The site on this target, an excisionase-family DNA binding domain from Acidimicrobiaceae, posed a problem of mixed chemistry. Its helices and loops set leucine, isoleucine and valine side chains close to polar side chains and backbone groups. Covering such a surface means displacing water from the greasy parts without leaving the polar parts short of hydrogen-bond partners.

Target sequence: MPKDTNTTKYLLSVEEAAILLGIDRSTAYRSITDGTFPVRVLTIGRRKKVSRAALMRVLNGETPAVAS

Starting nanobody (VHH) sequence: QVQLVESGGGVVQPGRSLRLSCAASGSNFNYLIMGWYRQAPGKQRELVASIVPKGVYINYADSVKGRFTISRDNSKNTMYLQMNSLKPEDTAVYYCYADLIFRSKYNPNAPNDYWGQGTQVTVSS

Predicted starting complex, target first:
């Protein structure tokens, strides 16, 4: 089976975001509950999702641009 | 509060190697994105490399890819930059930085990054 080729994934699960941030799943969920998670968390139906683009800006050391 | 201390800078000839270290003290080393910035005279500070707490994601500036390797040893609270095949254009002050991945609850827009004093790297014949 070839590697999964979902080449444009705009939303990540909390678990996927935690892997990229280098923290465990329970820490990620706790920080979402505490309001300290580094990017906005979206609720879509029963699931929590994170914008891949927003997460990648944090991972790449970019300060989020605040359009004012 | 996080304190960062860099070491390993110096003067070397082109083509040689240096290894920078950044020791972190304070709380929450396992929740820091860490990395290196550099600033050459008359230039803006630029990102060189960054690494997430467990090392799963690493980012490099294009100008250093294939020559520099970032790593971290969480048991020693220390981050390293192995700089190989050094060029005169790598001459700069190298700053260790750390960015706490959790936002402040009561001031979520406050800066939550920390910086070392910098260590000079000079590549010259």
């Amino acid at each position: 089976m070839p590697k999964d080729t979902n080449t444009t994934k705009y939303l990540l699960s909390v678990e996927e975001a935690a892997i990229l941030l280098g923290i465990d799943r329970s820490t990620a969920y706790r920080s979402i509950t505490d309001g300290t998670f580094p990017v906005r968390v979206l609720t879509i139906g029963r699931r929590k999702k994170v914008s891949r683009a927003a997460l990648m800006r944090v991972l790449n050391g970019e300060t989020p641009a605040v359009a004012s | 509060q996080v304190q960062l201390v860099e070491s390993g800078g110096g003067v070397v000839q082109p083509g040689r190697s240096l290894r920078l270290s950044c020791a972190a003290s304070g709380s929450n080393f396992n929740y820091l994105i860490m990395g290196w910035y550099r600033q050459a005279p008359g230039k803006q500070r630029e990102l060189v490399a960054s690494i997430v707490p467990k090392g799963v994601y690493i980012n490099y500036a294009d100008s250093v890819k294939g020559r520099f390797t970032i790593s971290r040893d969480n048991s020693k609270n220390t981050m390293y930059l192995q700089m190989n095949s050094l060029k005169p254009e790598d001459t700069a002050v190298y700053y260790c930085y750390a960015d706490l991945i959790f936002r402040s609850k009561y001031n979520p827009n406050a800066p939550n990054d920390y910086w070392g004093q910098g260590t000079q790297v000079t590549v010259s014949s």

Residues are numbered sequentially along each chain, not by an antibody numbering scheme. All structures and binding outcomes here came from computational prediction, and none was measured.

In the starting model, the binder's CDR2 lay against target I19, L21, G22, M56, L59 and N60. CDR1 touched target I23 and T27, and CDR3 stretched from those residues to S31, T36 and P38. Each mutant was made from, and compared with, the best design up to that point, called the working design.

## Mutant 1: position 113

The binder was altered by D113->L in CDR3, where the aspartate had no consistent contact with the target. Its predicted grip was thereby tightened, and the mutant became the working design.

L113 rested against target T63, and binder framework residue Y37 gained a hydrogen bond to the backbone of target N60. A leucine can cover the threonine's methyl group without the cost of stripping water from a carboxylate, which may explain the gain.

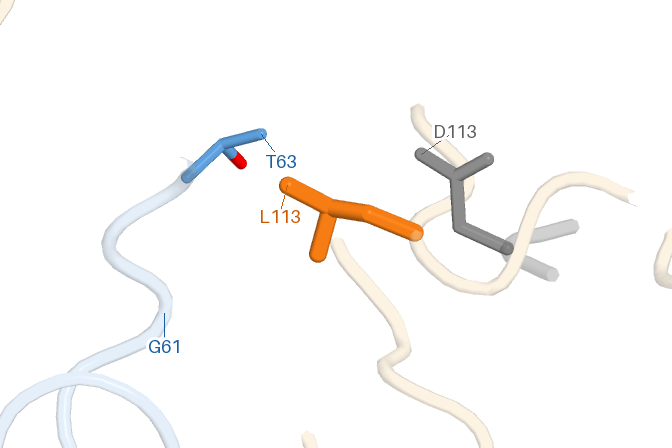
D113->L beside target G61 and T63, with the old side chain in gray, the new one in orange and target residues in blue. Only one of the repeated predictions is pictured each time, with dashes for its possible hydrogen bonds; the description keeps to bonds found in a majority of the models.

## Mutant 2: position 101

I101->V shortened a CDR3 side chain that touched target I23 and P38. Predicted affinity after the change was about the same, so the working design stood.

The valine kept I23 but no longer reached P38. Binder D99 gained a hydrogen bond to target T63, while binder K54 lost a salt bridge to target D24. These differences may have roughly cancelled.

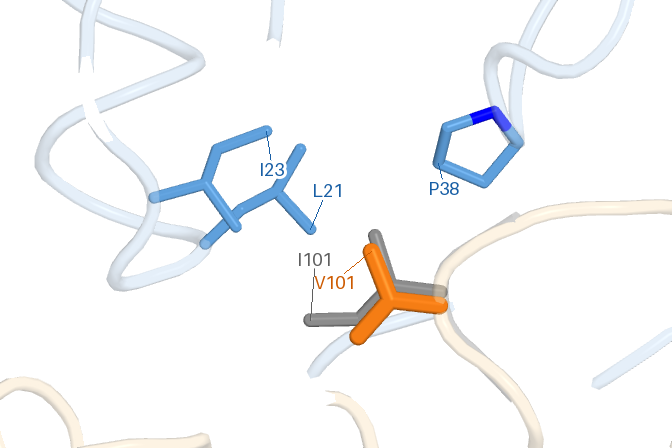
I101->V with target L21, I23 and P38.

## Mutant 3: positions 97 and 99

Y97->F + D99->R changed two CDR3 residues. Y97 had leaned on target G61 and hydrogen-bonded to the backbone of N60 and G61, while D99 only grazed target V58. Once the pair was introduced, the modelled interaction strengthened greatly, and both changes were carried forward.

F97 lay against N60 and G61. R99 contacted V58 and hydrogen-bonded to the backbone of V58 and E62. Elsewhere, binder S50 gained a hydrogen bond to target N60 and binder F102 reached target T36, though binder I101 loosened from target I23.

Here a target helix ends, and helix ends typically leave backbone carbonyls exposed. Arginine can donate hydrogen bonds to these, whereas aspartate cannot. That is a plausible reason for the gain, but this mutant did not separate the two changes.

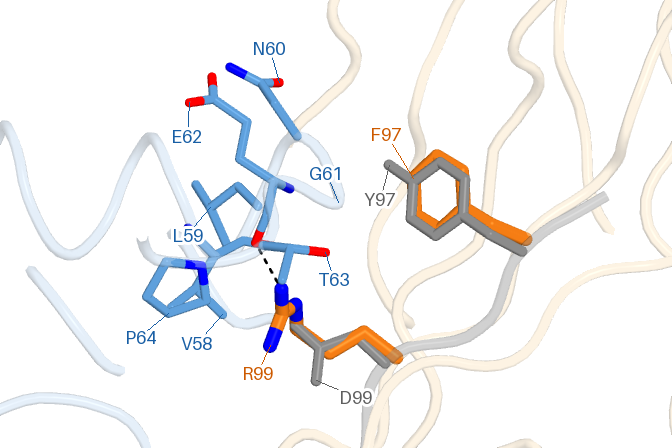
Y97->F + D99->R beside the target stretch from V58 to P64.

## Mutant 4: position 99

R99->W replaced the arginine that held the backbone of target V58 and E62. Recognition of the target was predicted to deteriorate sharply, and the arginine stayed.

The tryptophan touched target P38, V58, T63 and P64, but the backbone hydrogen bonds vanished and the binder shifted. Although some new contacts formed, binder I33 came off target L59 and binder L47 came off N60. Broad nonpolar contact was apparently a poor substitute for the arginine's polar anchoring.

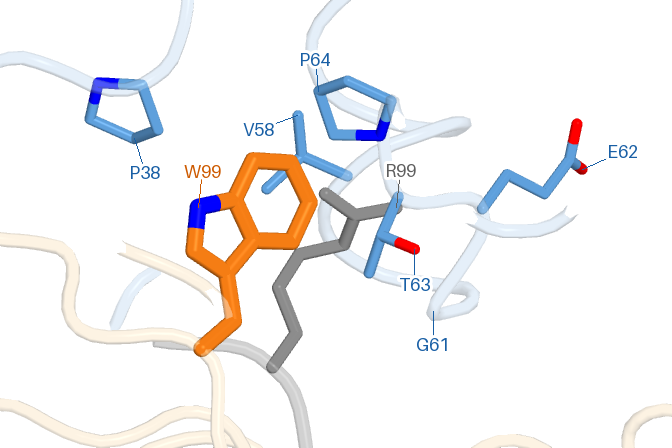
R99->W with target P38, V58 and G61 to P64.

## Mutant 5: positions 99 and 113

The binder was altered by R99->F + L113->K, giving up the same arginine and a leucine that by then sat against target G61. Its computed grip was loosened a great deal, and neither change was kept.

F99 touched only target P38, and K113 lay against T63. The binder again moved, with its I33 losing target V58 and L59 and its Y31 losing target I23. The resemblance to the tryptophan mutant suggested that removing arginine was costly, though the lysine may have contributed.

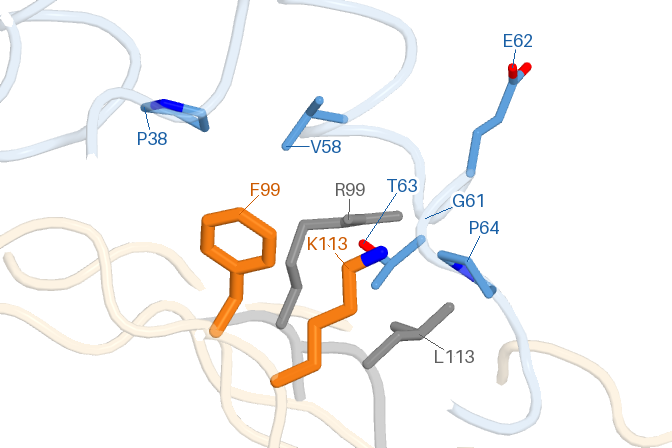
R99->F + L113->K with target P38, V58 and G61 to P64.

## Mutant 6: positions 53 and 99

P53->F + R99->K combined a change in CDR2, where the proline brushed target L21 and G22, with a conservative replacement of the arginine bonded to V58 and E62. Predicted affinity was reduced, and the working design was retained.

F53 found no lasting partner. K99 still touched V58 but made neither backbone hydrogen bond. Positive charge alone may therefore be insufficient, with arginine's broad guanidinium group better able to bridge the carbonyls. Losing the proline's rigidity could also have mattered.

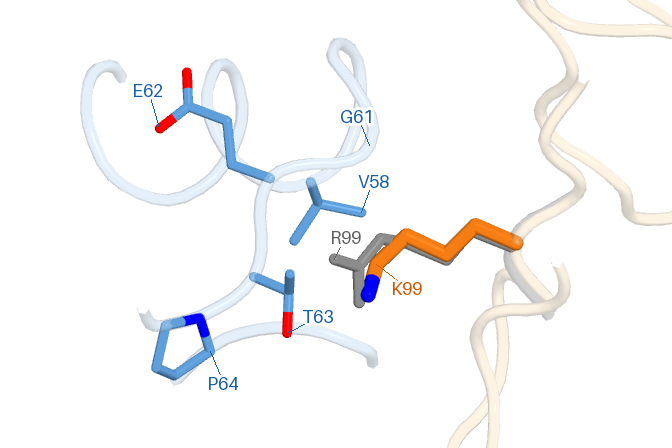
R99->K with target V58 and G61 to P64.

## Mutant 7: position 102

F102->W enlarged the CDR3 ring that covered target I23, T27, S31 and T36. Once it was introduced, the predicted interaction weakened, so the phenylalanine remained.

The tryptophan touched the same residues. Binder K54 picked up target G22 and binder R103 picked up target F37, but binder Y31 lost target I23. The larger ring may have crowded its neighbor, although the contacts did not clearly explain the result.

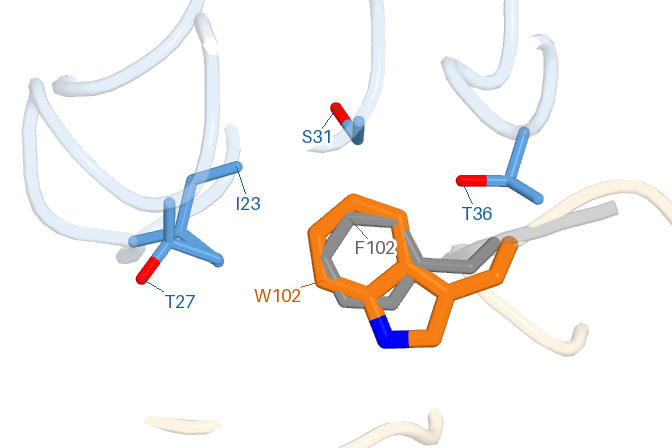
F102->W against target I23, T27, S31 and T36.

## Mutant 8: position 101 again

I101->V was tried in the updated working design, where the isoleucine made only glancing contact with target L21, I23, T36 and P38. Recognition was predicted to continue essentially unaltered, and the change was not adopted.

V101 settled against I23, while binder I33 lost target V58. As before, the isoleucine's extra carbon seemed to contribute little.

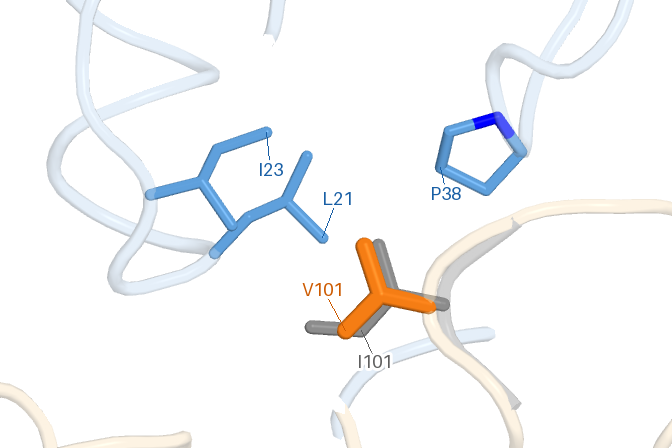
I101->V near target L21, I23 and P38.

## Mutant 9: positions 52 and 101

The binder was altered by V52->S + I101->V. In CDR2, V52 had rested on target L21, while I101 was still only loosely engaged. The modelled grip was tightened, and the pair entered the working design.

S52 hydrogen-bonded to the backbone of target L20, and V101 now met L21. In CDR2, P53, K54 and Y57 gained contacts with target L21, G22 and N60 respectively, though binder F102 lost target T36.

Because I101->V alone had made little difference, the serine was the likelier cause, although the two may have cooperated. A small hydroxyl side chain could satisfy the backbone and let the loop sit closer.

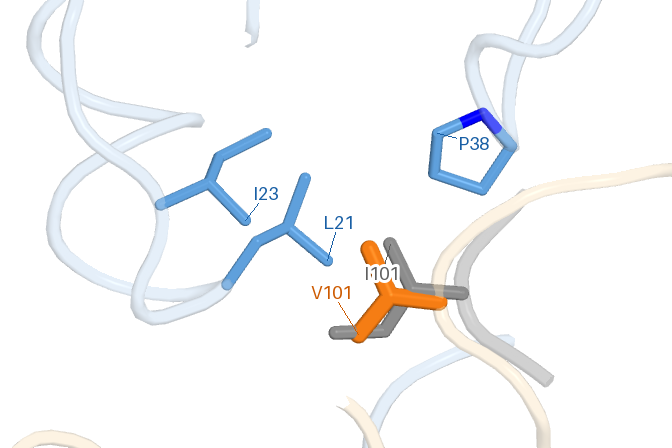
I101->V, one change of the pair, with target L21, I23 and P38.

## Mutant 10: positions 50 and 57

S50->F + Y57->A redistributed bulk within CDR2. S50 had hydrogen-bonded to target N60 and the backbone of L59. Y57 had covered target L20, M56, L59 and N60, and also hydrogen-bonded to N60. Computed affinity fell, and the mutant was set aside.

F50 took over contact with M56, L59 and N60, while A57 reached only L20. The hydrogen bonds of both old side chains disappeared, as did those from binder S52 to target L20 and binder N59 to target N60. The relocated ring probably recovered some packing without replacing the polar network.

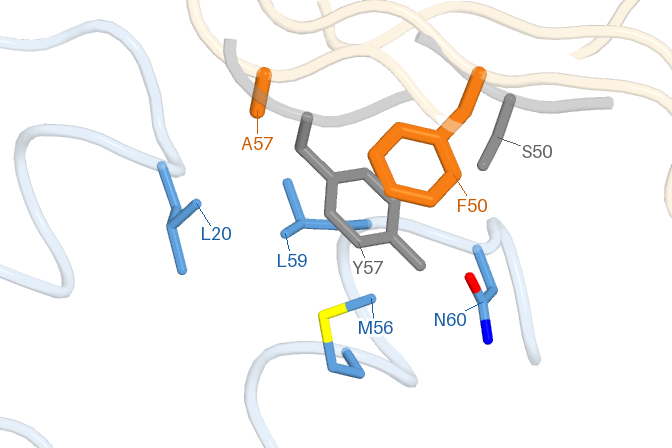
S50->F + Y57->A with target L20, M56, L59 and N60.

## Mutant 11: positions 50 and 102

S50->F + F102->W enlarged both the serine bonded to target L59 and N60 and the ring lying on I23, T27 and S31. With these in place, the predicted interaction weakened severely, and both were dropped.

No reliable binding arrangement emerged, so there were no contacts to interpret. F102->W had already been unfavorable alone, and with Y57 still present, F50 may have lacked room.

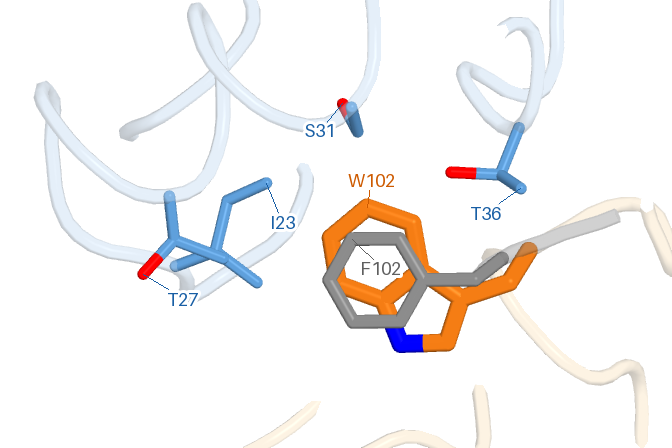
F102->W, one change of the pair, with target I23, T27, S31 and T36.

## Mutant 12: positions 50 and 97

S50->L + F97->I put aliphatic side chains in place of the serine bonded to target L59 and N60 and the ring against N60 and G61. Modelled recognition deteriorated greatly, leaving the working design in place.

L50 touched N60 without hydrogen bonding, and I97 made no persistent contact. Binder Y37 lost its bond to the N60 backbone, binder L47 lost N60, and binder S52 lost its bond to target L20. The fit around N60 seemed to have come apart, though neither change could be singled out.

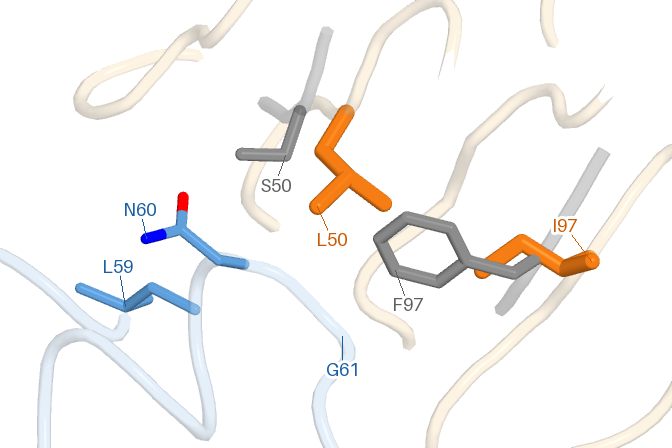
S50->L + F97->I with target L59, N60 and G61.

## Mutant 13: positions 50 and 53

The binder was altered by S50->D + P53->I, replacing the serine's hydrogen bonds to target L59 and N60 and the proline's contact with L21. Its predicted grip was loosened drastically, and the mutant was discarded.

The complex could not be modelled with confidence. Aspartate is polar but cannot normally donate a hydrogen bond to a backbone carbonyl, and its charge is costly to bury. The isoleucine might equally have disturbed CDR2.

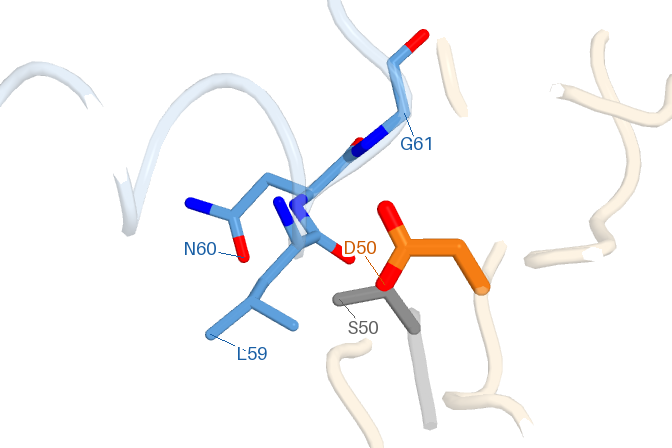
S50->D, one change of the pair, with target L59, N60 and G61.

## Mutant 14: position 103

R103->N changed a CDR3 residue that contacted target T36, F37 and P38 and shared a backbone-to-backbone hydrogen bond with T36. Expected affinity was practically unchanged, and the working design kept its arginine.

N103 preserved the bond and contact with T36 and added a hydrogen bond to the F37 backbone, while binder R99 lost its bond to target E62. A main-chain interaction does not require a particular side chain, which may explain the tolerance.

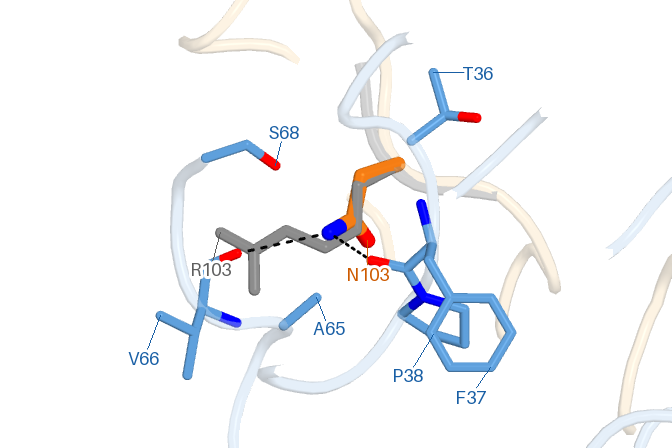
R103->N with target T36, F37 and P38, and A65, V66 and S68 also drawn.

## Mutant 15: position 57

Y57->F removed the hydroxyl from the CDR2 tyrosine that covered target L20, M56, L59 and N60 and hydrogen-bonded to N60. Once it was introduced, the computed interaction persisted much as before, and the change was not carried forward.

F57 kept the same packing partners without the hydrogen bond. The ring therefore appeared to matter more than the hydroxyl.

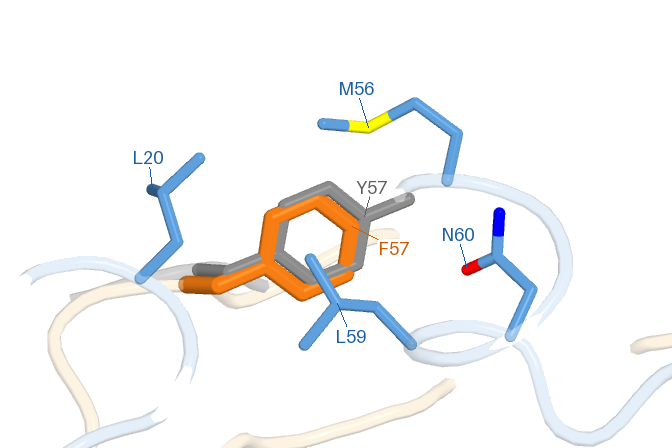
Y57->F against target L20, M56, L59 and N60.

## Mutant 16: position 57 again

Y57->L replaced the same tyrosine, spanning target L20, M56, L59 and N60, with a branched aliphatic side chain. Recognition was predicted to deteriorate, and the tyrosine stayed.

L57 reached L20, M56 and L59 but not N60, and binder S52 lost its bond to the target L20 backbone. Since phenylalanine had managed without the hydroxyl, the missing reach and flat face of the ring were the likelier cause.

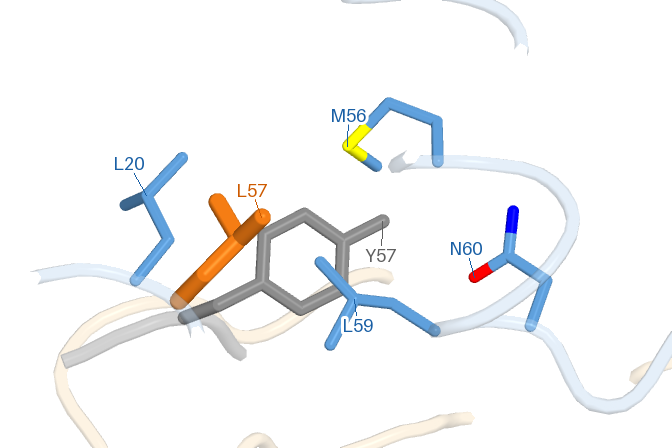
Y57->L against target L20, M56, L59 and N60.

## The resulting design

The best design overall was mutant 9, which carried V52->S + Y97->F + D99->R + I101->V + D113->L. It was predicted to bind far better than the starting nanobody, and its interface was modelled with confidence.

Final sequence: QVQLVESGGGVVQPGRSLRLSCAASGSNFNYLIMGWYRQAPGKQRELVASISPKGVYINYADSVKGRFTISRDNSKNTMYLQMNSLKPEDTAVYYCFARLVFRSKYNPNAPNLYWGQGTQVTVSS

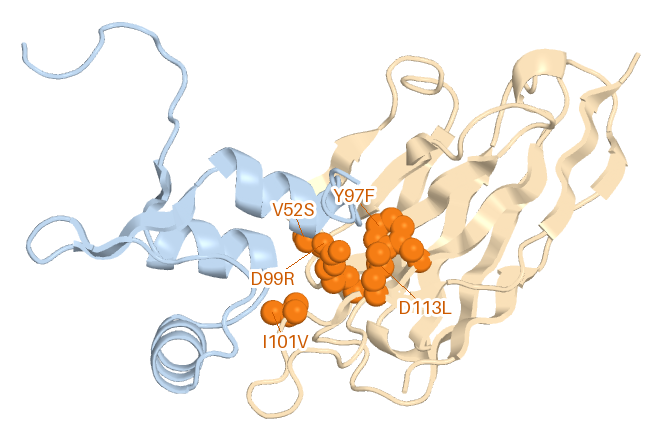
The whole final complex, with the target in pale blue, the binder in pale orange and side chains that differ from the start as orange spheres.

## What this target wants

The predictions favored hydrogen-bond donors facing the target backbone. The clearest case was arginine at binder position 99, bonded to target V58 and E62. Serine at 52 served target L20, and serine at 50 served L59 and N60, with binder Y37 and N59 also bonding to N60. Every mutant that replaced R99 or S50 was predicted to bind worse, although S50 was never changed alone.

Around these polar anchors, the models favored fitted nonpolar contacts: tyrosine or phenylalanine at 57 over target L20, M56, L59 and N60, phenylalanine at 102 over I23, T27 and S31, and leucine rather than aspartate at 113. F97 and P53 belonged to the favored design but were not tested in isolation. Position 101 accepted isoleucine or valine, and 103 accepted arginine or asparagine with its backbone bond to target T36 intact.

The predictions argued against aromatic residues at 99, tryptophan at 102, loss of the ring at 57 and, less certainly, bulk or negative charge at 50. Added hydrophobic surface was disfavored wherever it came at the expense of the backbone hydrogen bonds made from positions 50 and 99.